The target was nucleoside-diphosphate kinase from Pancrustacea.

Target sequence: MSAEKPKVIFVLGGPGAGKGTQCANIVKAMIESSKNKFLIDGFPRSKDNMEGWERQMGSKVNLRCVFFFDCTDQICVDRCLKRGLAGSGRTDDNEESLRKRLLTYQRETMPIIMHYESLGLVRKIDAAKPEEEVFEEIKVIFKEFDAE

Starting minibinder sequence: SYKEQQKEFLDDFLELFREMLKKKGVENIDEILEEIRKFYEYQMEKAGGHAVLTPDEIMDLLEQ

Here is the predicted structure of the unmutated complex.
């Protein structure tokens, strides 16, 4: 049995950054590439998560990269409200909840992204672009992985 | 095998959730982890047998 470690890809970005849609696109790209890739969407979100990951998983896997879906808070809020507001105005509670999640993301998750960026692991994705352009960029990145 | 690596990976990853649930004082941790496992197994089957884990909703609940 080959002792090759599984390759892990983290996908990070604020709520509403399009991670869910692009994860489906990433899966399509993974099917076309070599096996042993694990995609983890929305983790780690904090220093505690990252430290737990290193203790539990750090020697068992090869962290290949971190996709960072970069999008302004306003775009993220607008996208989440549009998805939830399919034809009606919703309570301020939904927007208030989204903005609290964005504040937590900026406080707790952005430092994690910056840490991985300092290690050369981050691939920043401009999530404000149309879905198709984002997917084409992702496909190029996966072709680079397969060439290695 | 690839499927064996997926099972080992998922088991190890679920232990991270166990630790987080314990810190929050959650009861019925084993039952919750089993539901999370079923969710991830479904997600991996939906992705054509590739390992895709999407813990966003679970993480949102744990951050309450």
């Amino acid at each position: 049995m080959s002792a090759e470690k599984p390759k892990v890809i983290f996908v990070l970005g604020g709520p509403g950054a399009g991670k869910g849609t692009q994860c489906a696109n990433i899966v399509k790209a993974m099917i076309e590439s070599s096996k042993n890739k694990f995609l983890i969407d929305g983790f780690p979100r904090s220093k505690d998560n990252m430290e737990g990951w290193e203790r539990q998983m750090g020697s068992k896997v090869n962290l290949r990269c971190v996709f960072f879906f970069d999008c302004t808070d306003q775009i993220c809020v607008d996208r989440c409200l549009k998805r939830g507001l399919a034809g009606s105005g919703r309570t301020d509670d939904n927007e208030e909840s989204l903005r609290k999640r964005l504040l937590t993301y900026q406080r707790e998750t952005m430092p994690i992204i910056m840490h991985y960026e300092s290690l050369g692991l981050v691939r920043k994705i401009d999530a404000a672009k149309p879905e198709e352009e984002v997917f084409e960029e992702i496909k190029v990145i996966f072709k680079e992985f397969d060439a290695e | 095998s690839y499927k064996e690596q997926q099972k080992e990976f998922l088991d190890d990853f679920l232990e991270l959730f166990r630790e987080m649930l314990k810190k929050k004082g959650v009861e019925n941790i084993d039952e919750i982890l089993e539901e999370i496992r079923k969710f991830y197994e479904y997600q991996m089957e939906k992705a054509g047998g590739h390992a895709v884990l999407t813990p966003d909703e679970i993480m949102d609940l744990l951050e309450q």

Nothing here was measured: every structure and every effect on binding was a computed prediction.

The first step, p.Met59Leu, was predicted to have no effect on binding. In the binder's third helix, methionine had rested against the target's Phe43 and Arg45. The shorter leucine reached only Arg45, and a salt bridge from binder Lys23 to target Asp48 also disappeared. These losses seemed tolerable, but the starting design remained the running best.

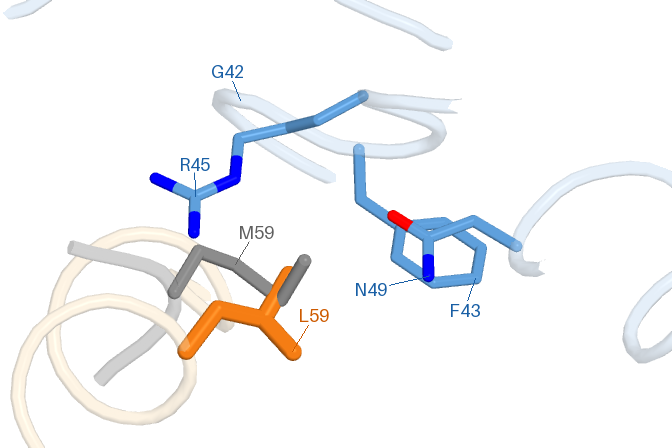
The site of p.Met59Leu near target Phe43 and Arg45, with the old side chain in gray, the new one in orange and target residues in blue. Here and below, any dashes link polar atoms that lie close in one sampled model; the description keeps to bonds found in a majority of the models.

Relative to the running best, p.Asp60Gln was predicted to bind about the same. The neutral glutamine gave up aspartate's salt bridges to the target's Arg45 and Arg101 and only grazed them. Exposed charge pairs compete with water, which may explain why they mattered so little. Aspartate stayed.

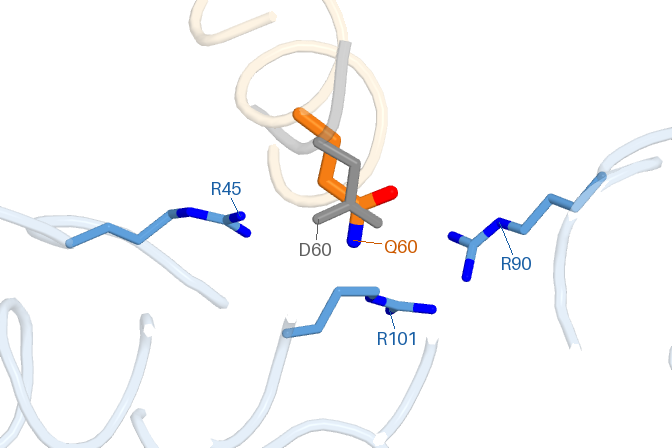
The p.Asp60Gln mutation beside target Arg45, Arg90 and Arg101.

With p.Ala51Leu, affinity for the target was expected to stay put. Both residues, on the binder's short strand, touched target Phe38 and formed a backbone hydrogen bond with target Leu39. Such strand pairing uses main-chain atoms, and the larger side chain found no new partner, so alanine was retained.

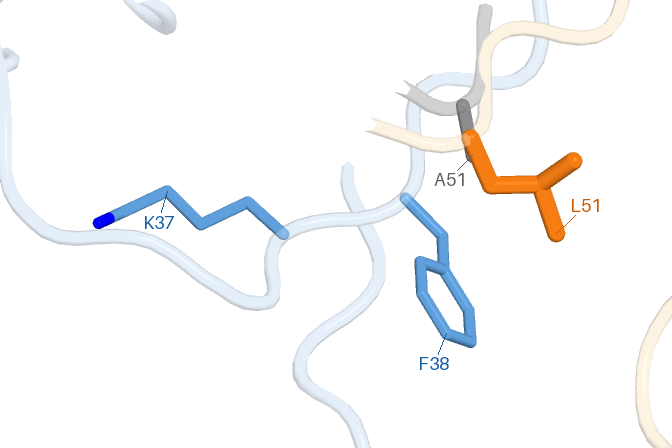
The p.Ala51Leu mutation next to target Lys37 and Phe38.

The computed call for p.Tyr2Ser + p.Ala47Tyr was that binding went sharply up. At the start of the first helix, serine traded tyrosine's contact with target Lys35 for a hydrogen bond to target Asn36. In the second helix, Ala47 had reached only the target's Val27, whereas tyrosine spread across Val27, Lys28 and Ile31, a largely nonpolar helical surface suited to a broad ring.

Packing shifted elsewhere too. Binder Phe9 moved from target Ile40 and Trp53 toward Pro6, binder Phe17 replaced Phe13 against target Phe43, and binder Met44 met target Phe38. The credit could not be divided between the mutations, and both entered the running best.

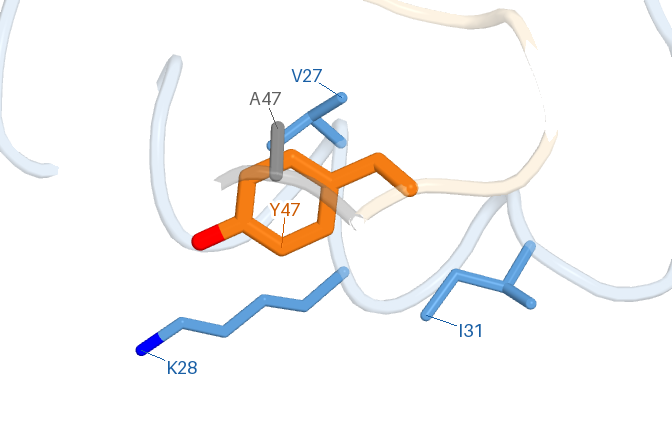
The p.Ala47Tyr mutation against target Val27, Lys28 and Ile31.

The pair p.Phe13Leu + p.Glu15Asp left predicted binding essentially unchanged and was not kept. In the first helix, Phe13 had lain against the target's Ile40 and Trp53, while leucine only brushed Trp53 and Met57. Either acid at position 15 hardly reached target Gln56. Binder Met20 picked up contacts with target Phe43 and Asn49, perhaps offsetting the looser packing.

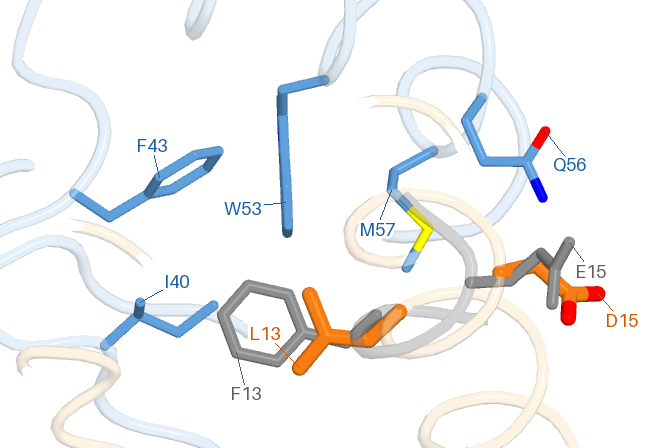
The p.Phe13Leu and p.Glu15Asp mutations, with target Ile40, Phe43, Trp53, Gln56 and Met57.

Compared with the running best, p.Leu16Glu was expected to bind far worse. Leucine had nestled among the target's Phe43, Gly52, Trp53 and Gln56, and glutamate retained only Gln56. Binder Asp12 also lost its hydrogen bond to that residue. A carboxylate is costly to strip of water, and this aromatic hollow apparently offered nothing in return. Leucine stayed.

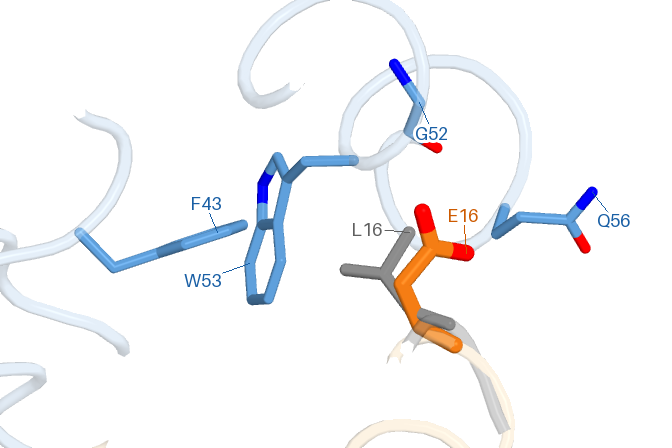
The p.Leu16Glu mutation among target Phe43, Gly52, Trp53 and Gln56.

With p.Ser2Phe, modelled affinity decreased. The ring lay against target Asn36 and Phe38 but could not make serine's hydrogen bond. The earlier packing shift also reversed, with binder Phe9, Phe17 and Met44 leaving target Pro6, Phe43 and Phe38, respectively. Since the original tyrosine had accompanied the same older arrangement, a bulky ring here may have favored it. Serine was retained.

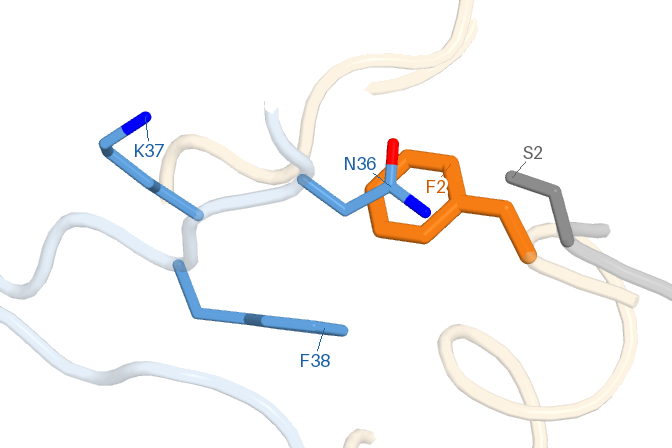
The p.Ser2Phe mutation beside target Asn36, Lys37 and Phe38.

For p.Tyr47Gln, the prediction was that binding went steeply down. Glutamine made only glancing contact with target Val27 and Ile31 and none with Lys28, and binder His50 lost hydrogen bonds to the target's backbone at Met30 and Lys37. This step tested position 47 alone, suggesting that the ring both covered the helix and steadied the binder's adjoining loop. Tyrosine stayed.

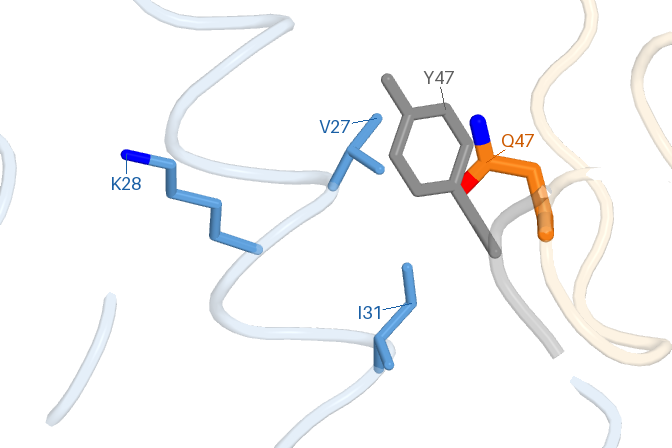
The p.Tyr47Gln mutation facing target Val27, Lys28 and Ile31.

The mutation p.Pro55Phe weakened predicted binding and was dropped. In the loop after the binder's strand, proline had touched target Phe43. Phenylalanine kept that contact, reached target Ile40 and added a backbone hydrogen bond with target Asp41, so the local contacts did not explain the decline. Possible causes were the loss of proline's rigidity and the departure, once again, of binder Phe9, Phe17 and Met44 from target Pro6, Phe43 and Phe38.

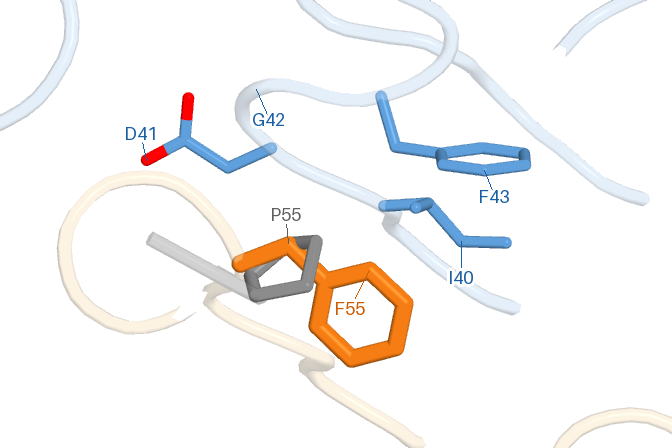
The p.Pro55Phe mutation alongside target Ile40, Asp41, Gly42 and Phe43.

Relative to the running best, p.Glu15Gln + p.Met59Leu was predicted to bind better. The uncharged Gln15 settled against target Gln56, which glutamate had only skimmed, and this time Leu59 preserved methionine's contacts with both target Phe43 and Arg45. Leucine alone had been neutral, hinting at a role for glutamine, but that test had used a different background. Both mutations were carried forward.

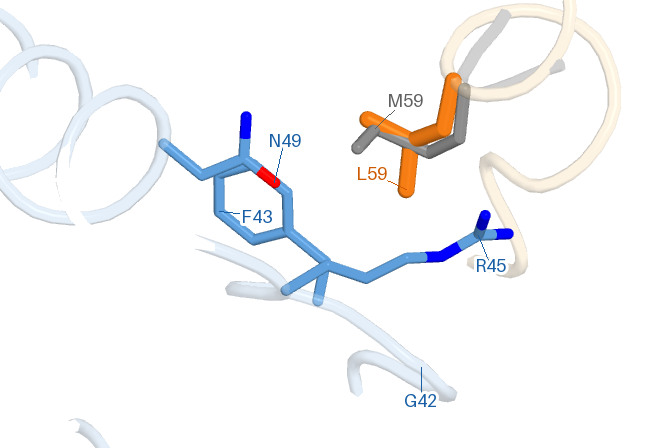
The p.Met59Leu mutation with target Gly42, Phe43, Arg45 and Asn49.

With p.Phe13Trp + p.Leu59Gln, affinity was expected to fall considerably. Tryptophan added target Phe43 to its predecessor's partners, Ile40 and Trp53, while Gln59 lost Phe43 and held only Arg45. More distant contacts went too, including binder Tyr47 against target Lys28. Crowding by the larger ring or the new polarity at position 59 could have been responsible, and neither mutation was kept.

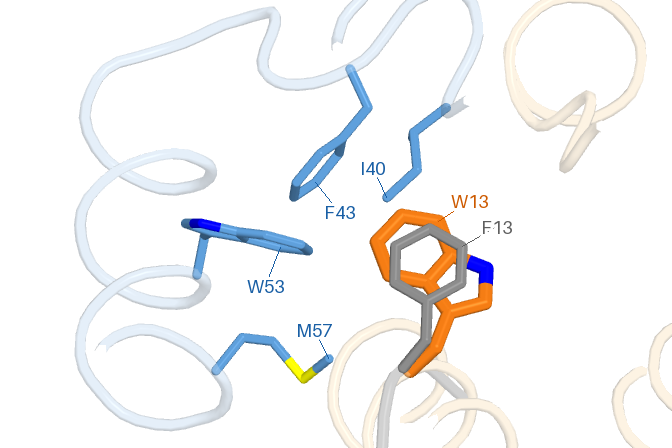
The p.Phe13Trp mutation amid target Ile40, Phe43, Trp53 and Met57.

The prediction for p.Gln15Asn was that binding stayed flat. The shorter amide scarcely reached target Gln56, so glutamine's closer contact could hardly have explained the earlier gain by itself. Removing the negative charge may have mattered more, although that was not established. Glutamine remained.

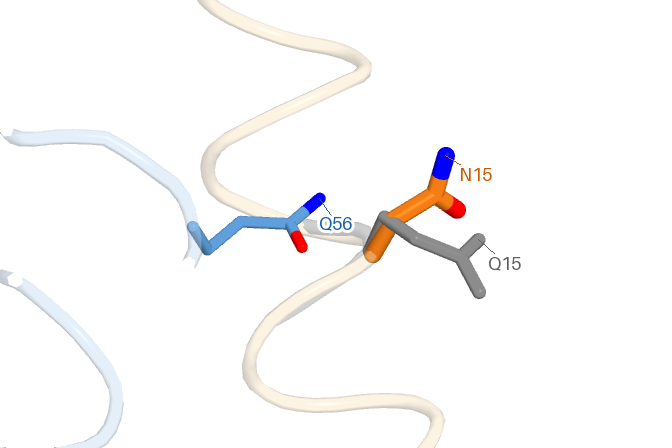
The p.Gln15Asn mutation opposite target Gln56.

The combination p.Leu53Tyr + p.Thr54Ser weakened modelled binding. On the binder's strand, tyrosine preserved the backbone hydrogen bonds to target Leu39 and Asp41 but lost leucine's side-chain contact with Ile40. Serine touched target Asp41, as threonine had, and added a hydrogen bond to it. The lost packing seemed the likelier cause, though the pair left that open. Both were discarded.

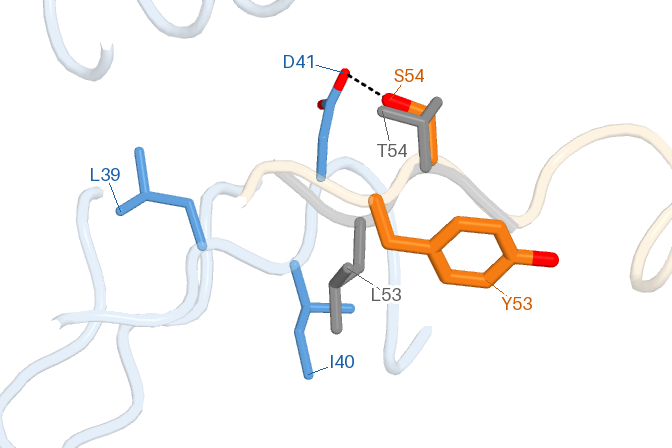
The p.Leu53Tyr and p.Thr54Ser mutations along target Leu39, Ile40 and Asp41.

Against the running best, p.Leu53Trp was predicted to bind much worse. Again the strand pairing survived while contact with target Ile40 vanished, and binder Met44 also left target Phe38. This single mutation suggested that a compact, branched side chain fitted here where a large ring could not. Leucine stayed.

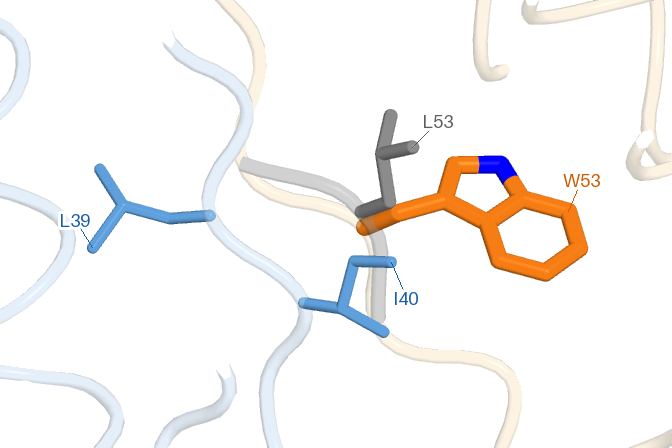
The p.Leu53Trp mutation near target Leu39 and Ile40.

With p.Phe9Asn + p.Phe13Trp, predicted affinity dropped sharply. Binder Phe9 had filled a nonpolar patch formed by the target's Pro6, Val8, Phe38, Met57 and Val61, with binder Phe13 on Ile40 and Trp53 nearby. The variant could not be placed reliably on the target, so its new contacts were unknown. A small polar amide seemed ill suited to that patch, but tryptophan might have shared the blame. Neither was adopted.

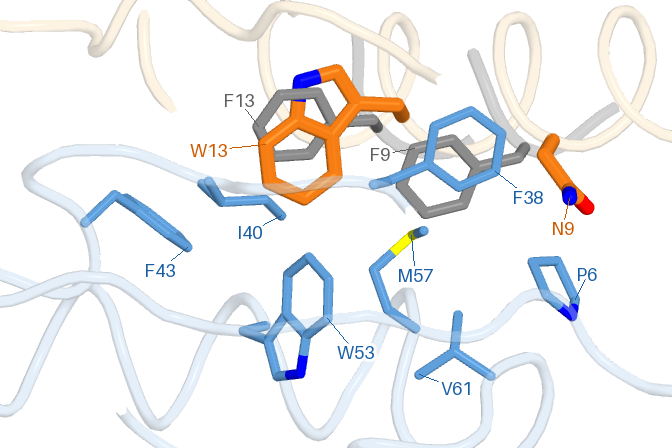
The p.Phe9Asn + p.Phe13Trp variant laid onto the earlier design's pose, near target Pro6, Phe38, Ile40, Trp53 and Val61.

The computed call for p.Phe17Trp + p.Leu53Asn was that binding went far down. Binder Phe17 had touched target Phe43, but tryptophan found no lasting partner. Asn53 merely leaned on target Asp41, losing both the Ile40 contact and the backbone bonds to Leu39 and Asp41. Asparagine's weak preference for strands may have contributed, although neither mutation was isolated. The running best stood.

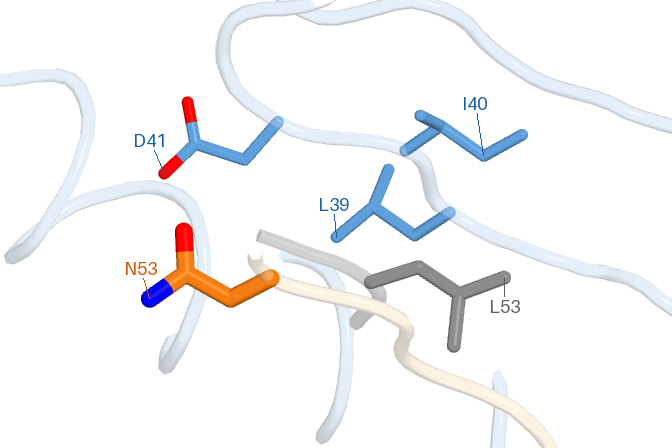
The p.Leu53Asn mutation beside target Leu39, Ile40 and Asp41.

The pair p.Asp12Leu + p.Leu59Arg greatly weakened predicted binding and was set aside. Binder Asp12 had formed a salt bridge with target Lys60, a hydrogen bond with Gln56 and a contact with Met57, while binder Leu59 had covered target Phe43 and Arg45. No trustworthy binding arrangement emerged for the variant. Removing a complementary charge and placing arginine beside the target's own Arg45 were both plausible causes.

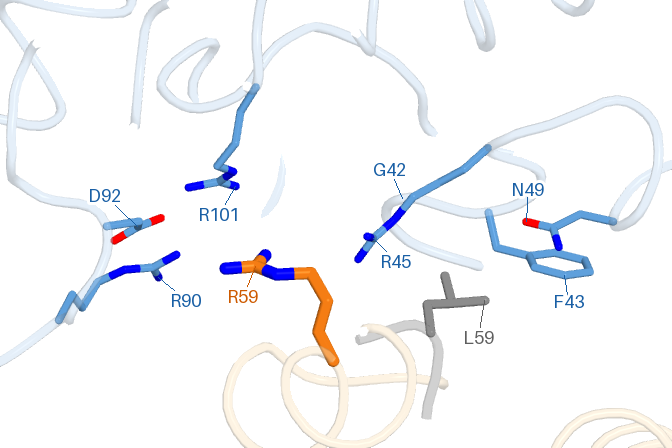
The p.Leu59Arg mutation laid onto the earlier design's pose, near target Phe43, Arg45, Arg90 and Arg101.

Relative to the running best, p.Phe9Val was expected to bind far worse. Valine still touched the target's Pro6, Phe38 and Val61 but fell short of Val8 and Met57. Being nonpolar was apparently insufficient without the ring's reach, and valine is also a poorer helix former. Phenylalanine was retained.

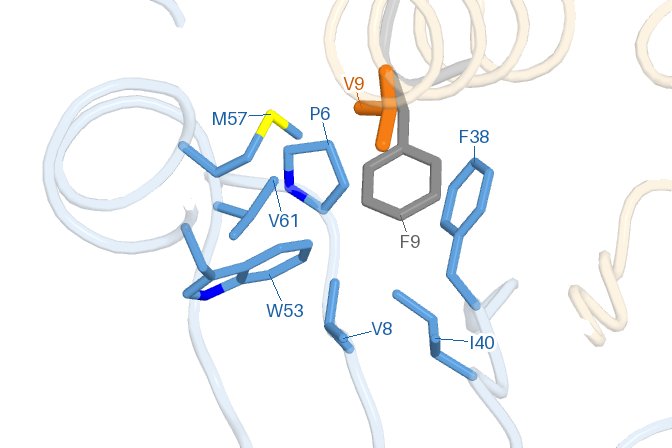
The p.Phe9Val mutation among target Pro6, Val8, Phe38, Met57 and Val61.

With p.His50Asn, affinity was predicted to increase. In the loop before the binder's strand, histidine had hydrogen-bonded to the target's backbone at Met30, Ser33 and Lys37. Asparagine did so at Met30, Ser34, Asn36 and Lys37, suggesting that its compact amide, both donor and acceptor, fitted this turn better. Binder Gly49 and Gln6 gained hydrogen bonds to target Asn36, while Ser2 lost its own. The mutation was kept.

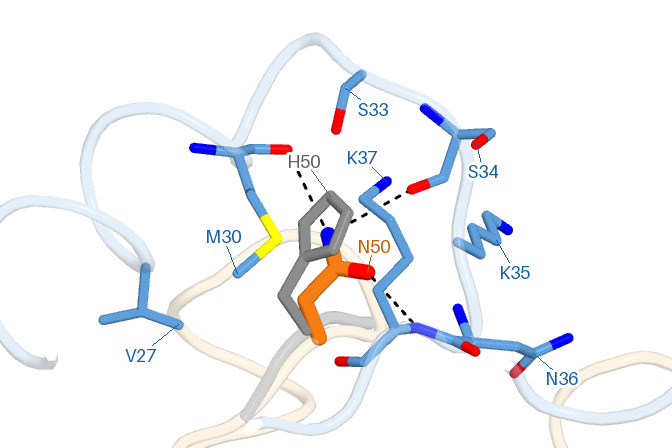
The p.His50Asn mutation with target Met30, Ser33, Ser34, Lys35, Asn36 and Lys37.

The best design overall carried p.Tyr2Ser + p.Glu15Gln + p.Ala47Tyr + p.His50Asn + p.Met59Leu. It was predicted to bind far better than the start, with a confidently modelled interface.

Final sequence: SSKEQQKEFLDDFLQLFREMLKKKGVENIDEILEEIRKFYEYQMEKYGGNAVLTPDEILDLLEQ

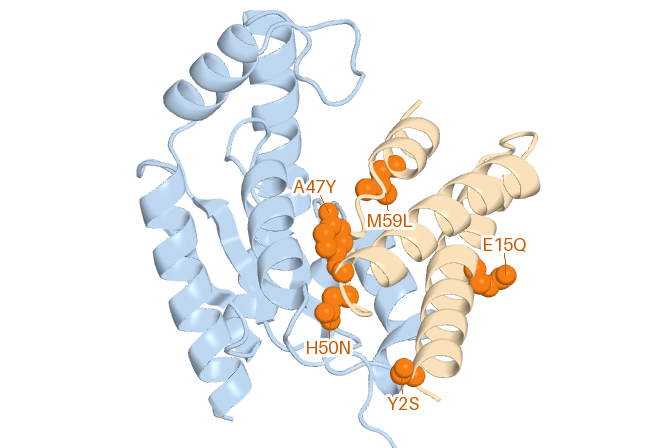
The whole final complex, with the target in pale blue, the binder in pale orange and side chains that differ from the start as orange spheres.

For this target, the predictions favored well-fitted nonpolar side chains around a paired strand. The binder did best with phenylalanine at position 9 for the target's Val8, Phe38 and Met57 patch, leucine at 16 beside target Phe43 and Trp53, tyrosine at 47 across target Val27 and Ile31, and leucine at 53 against target Ile40. Around these, the predictions preferred asparagine at 50 for the target's backbone turn, serine at 2 and proline at 55. Evidence for a neutral amide at 15, aspartate at 12 and a nonpolar residue at 59 came from paired mutations and was less certain, while positions 51 and 60 tolerated the changes tried.

The predictions argued against a charge at 16, a small side chain at 9, a polar amide at 47 and large rings at 2, 53 or 55. Tryptophan at 13 or 17 also looked risky, though it was never tested alone.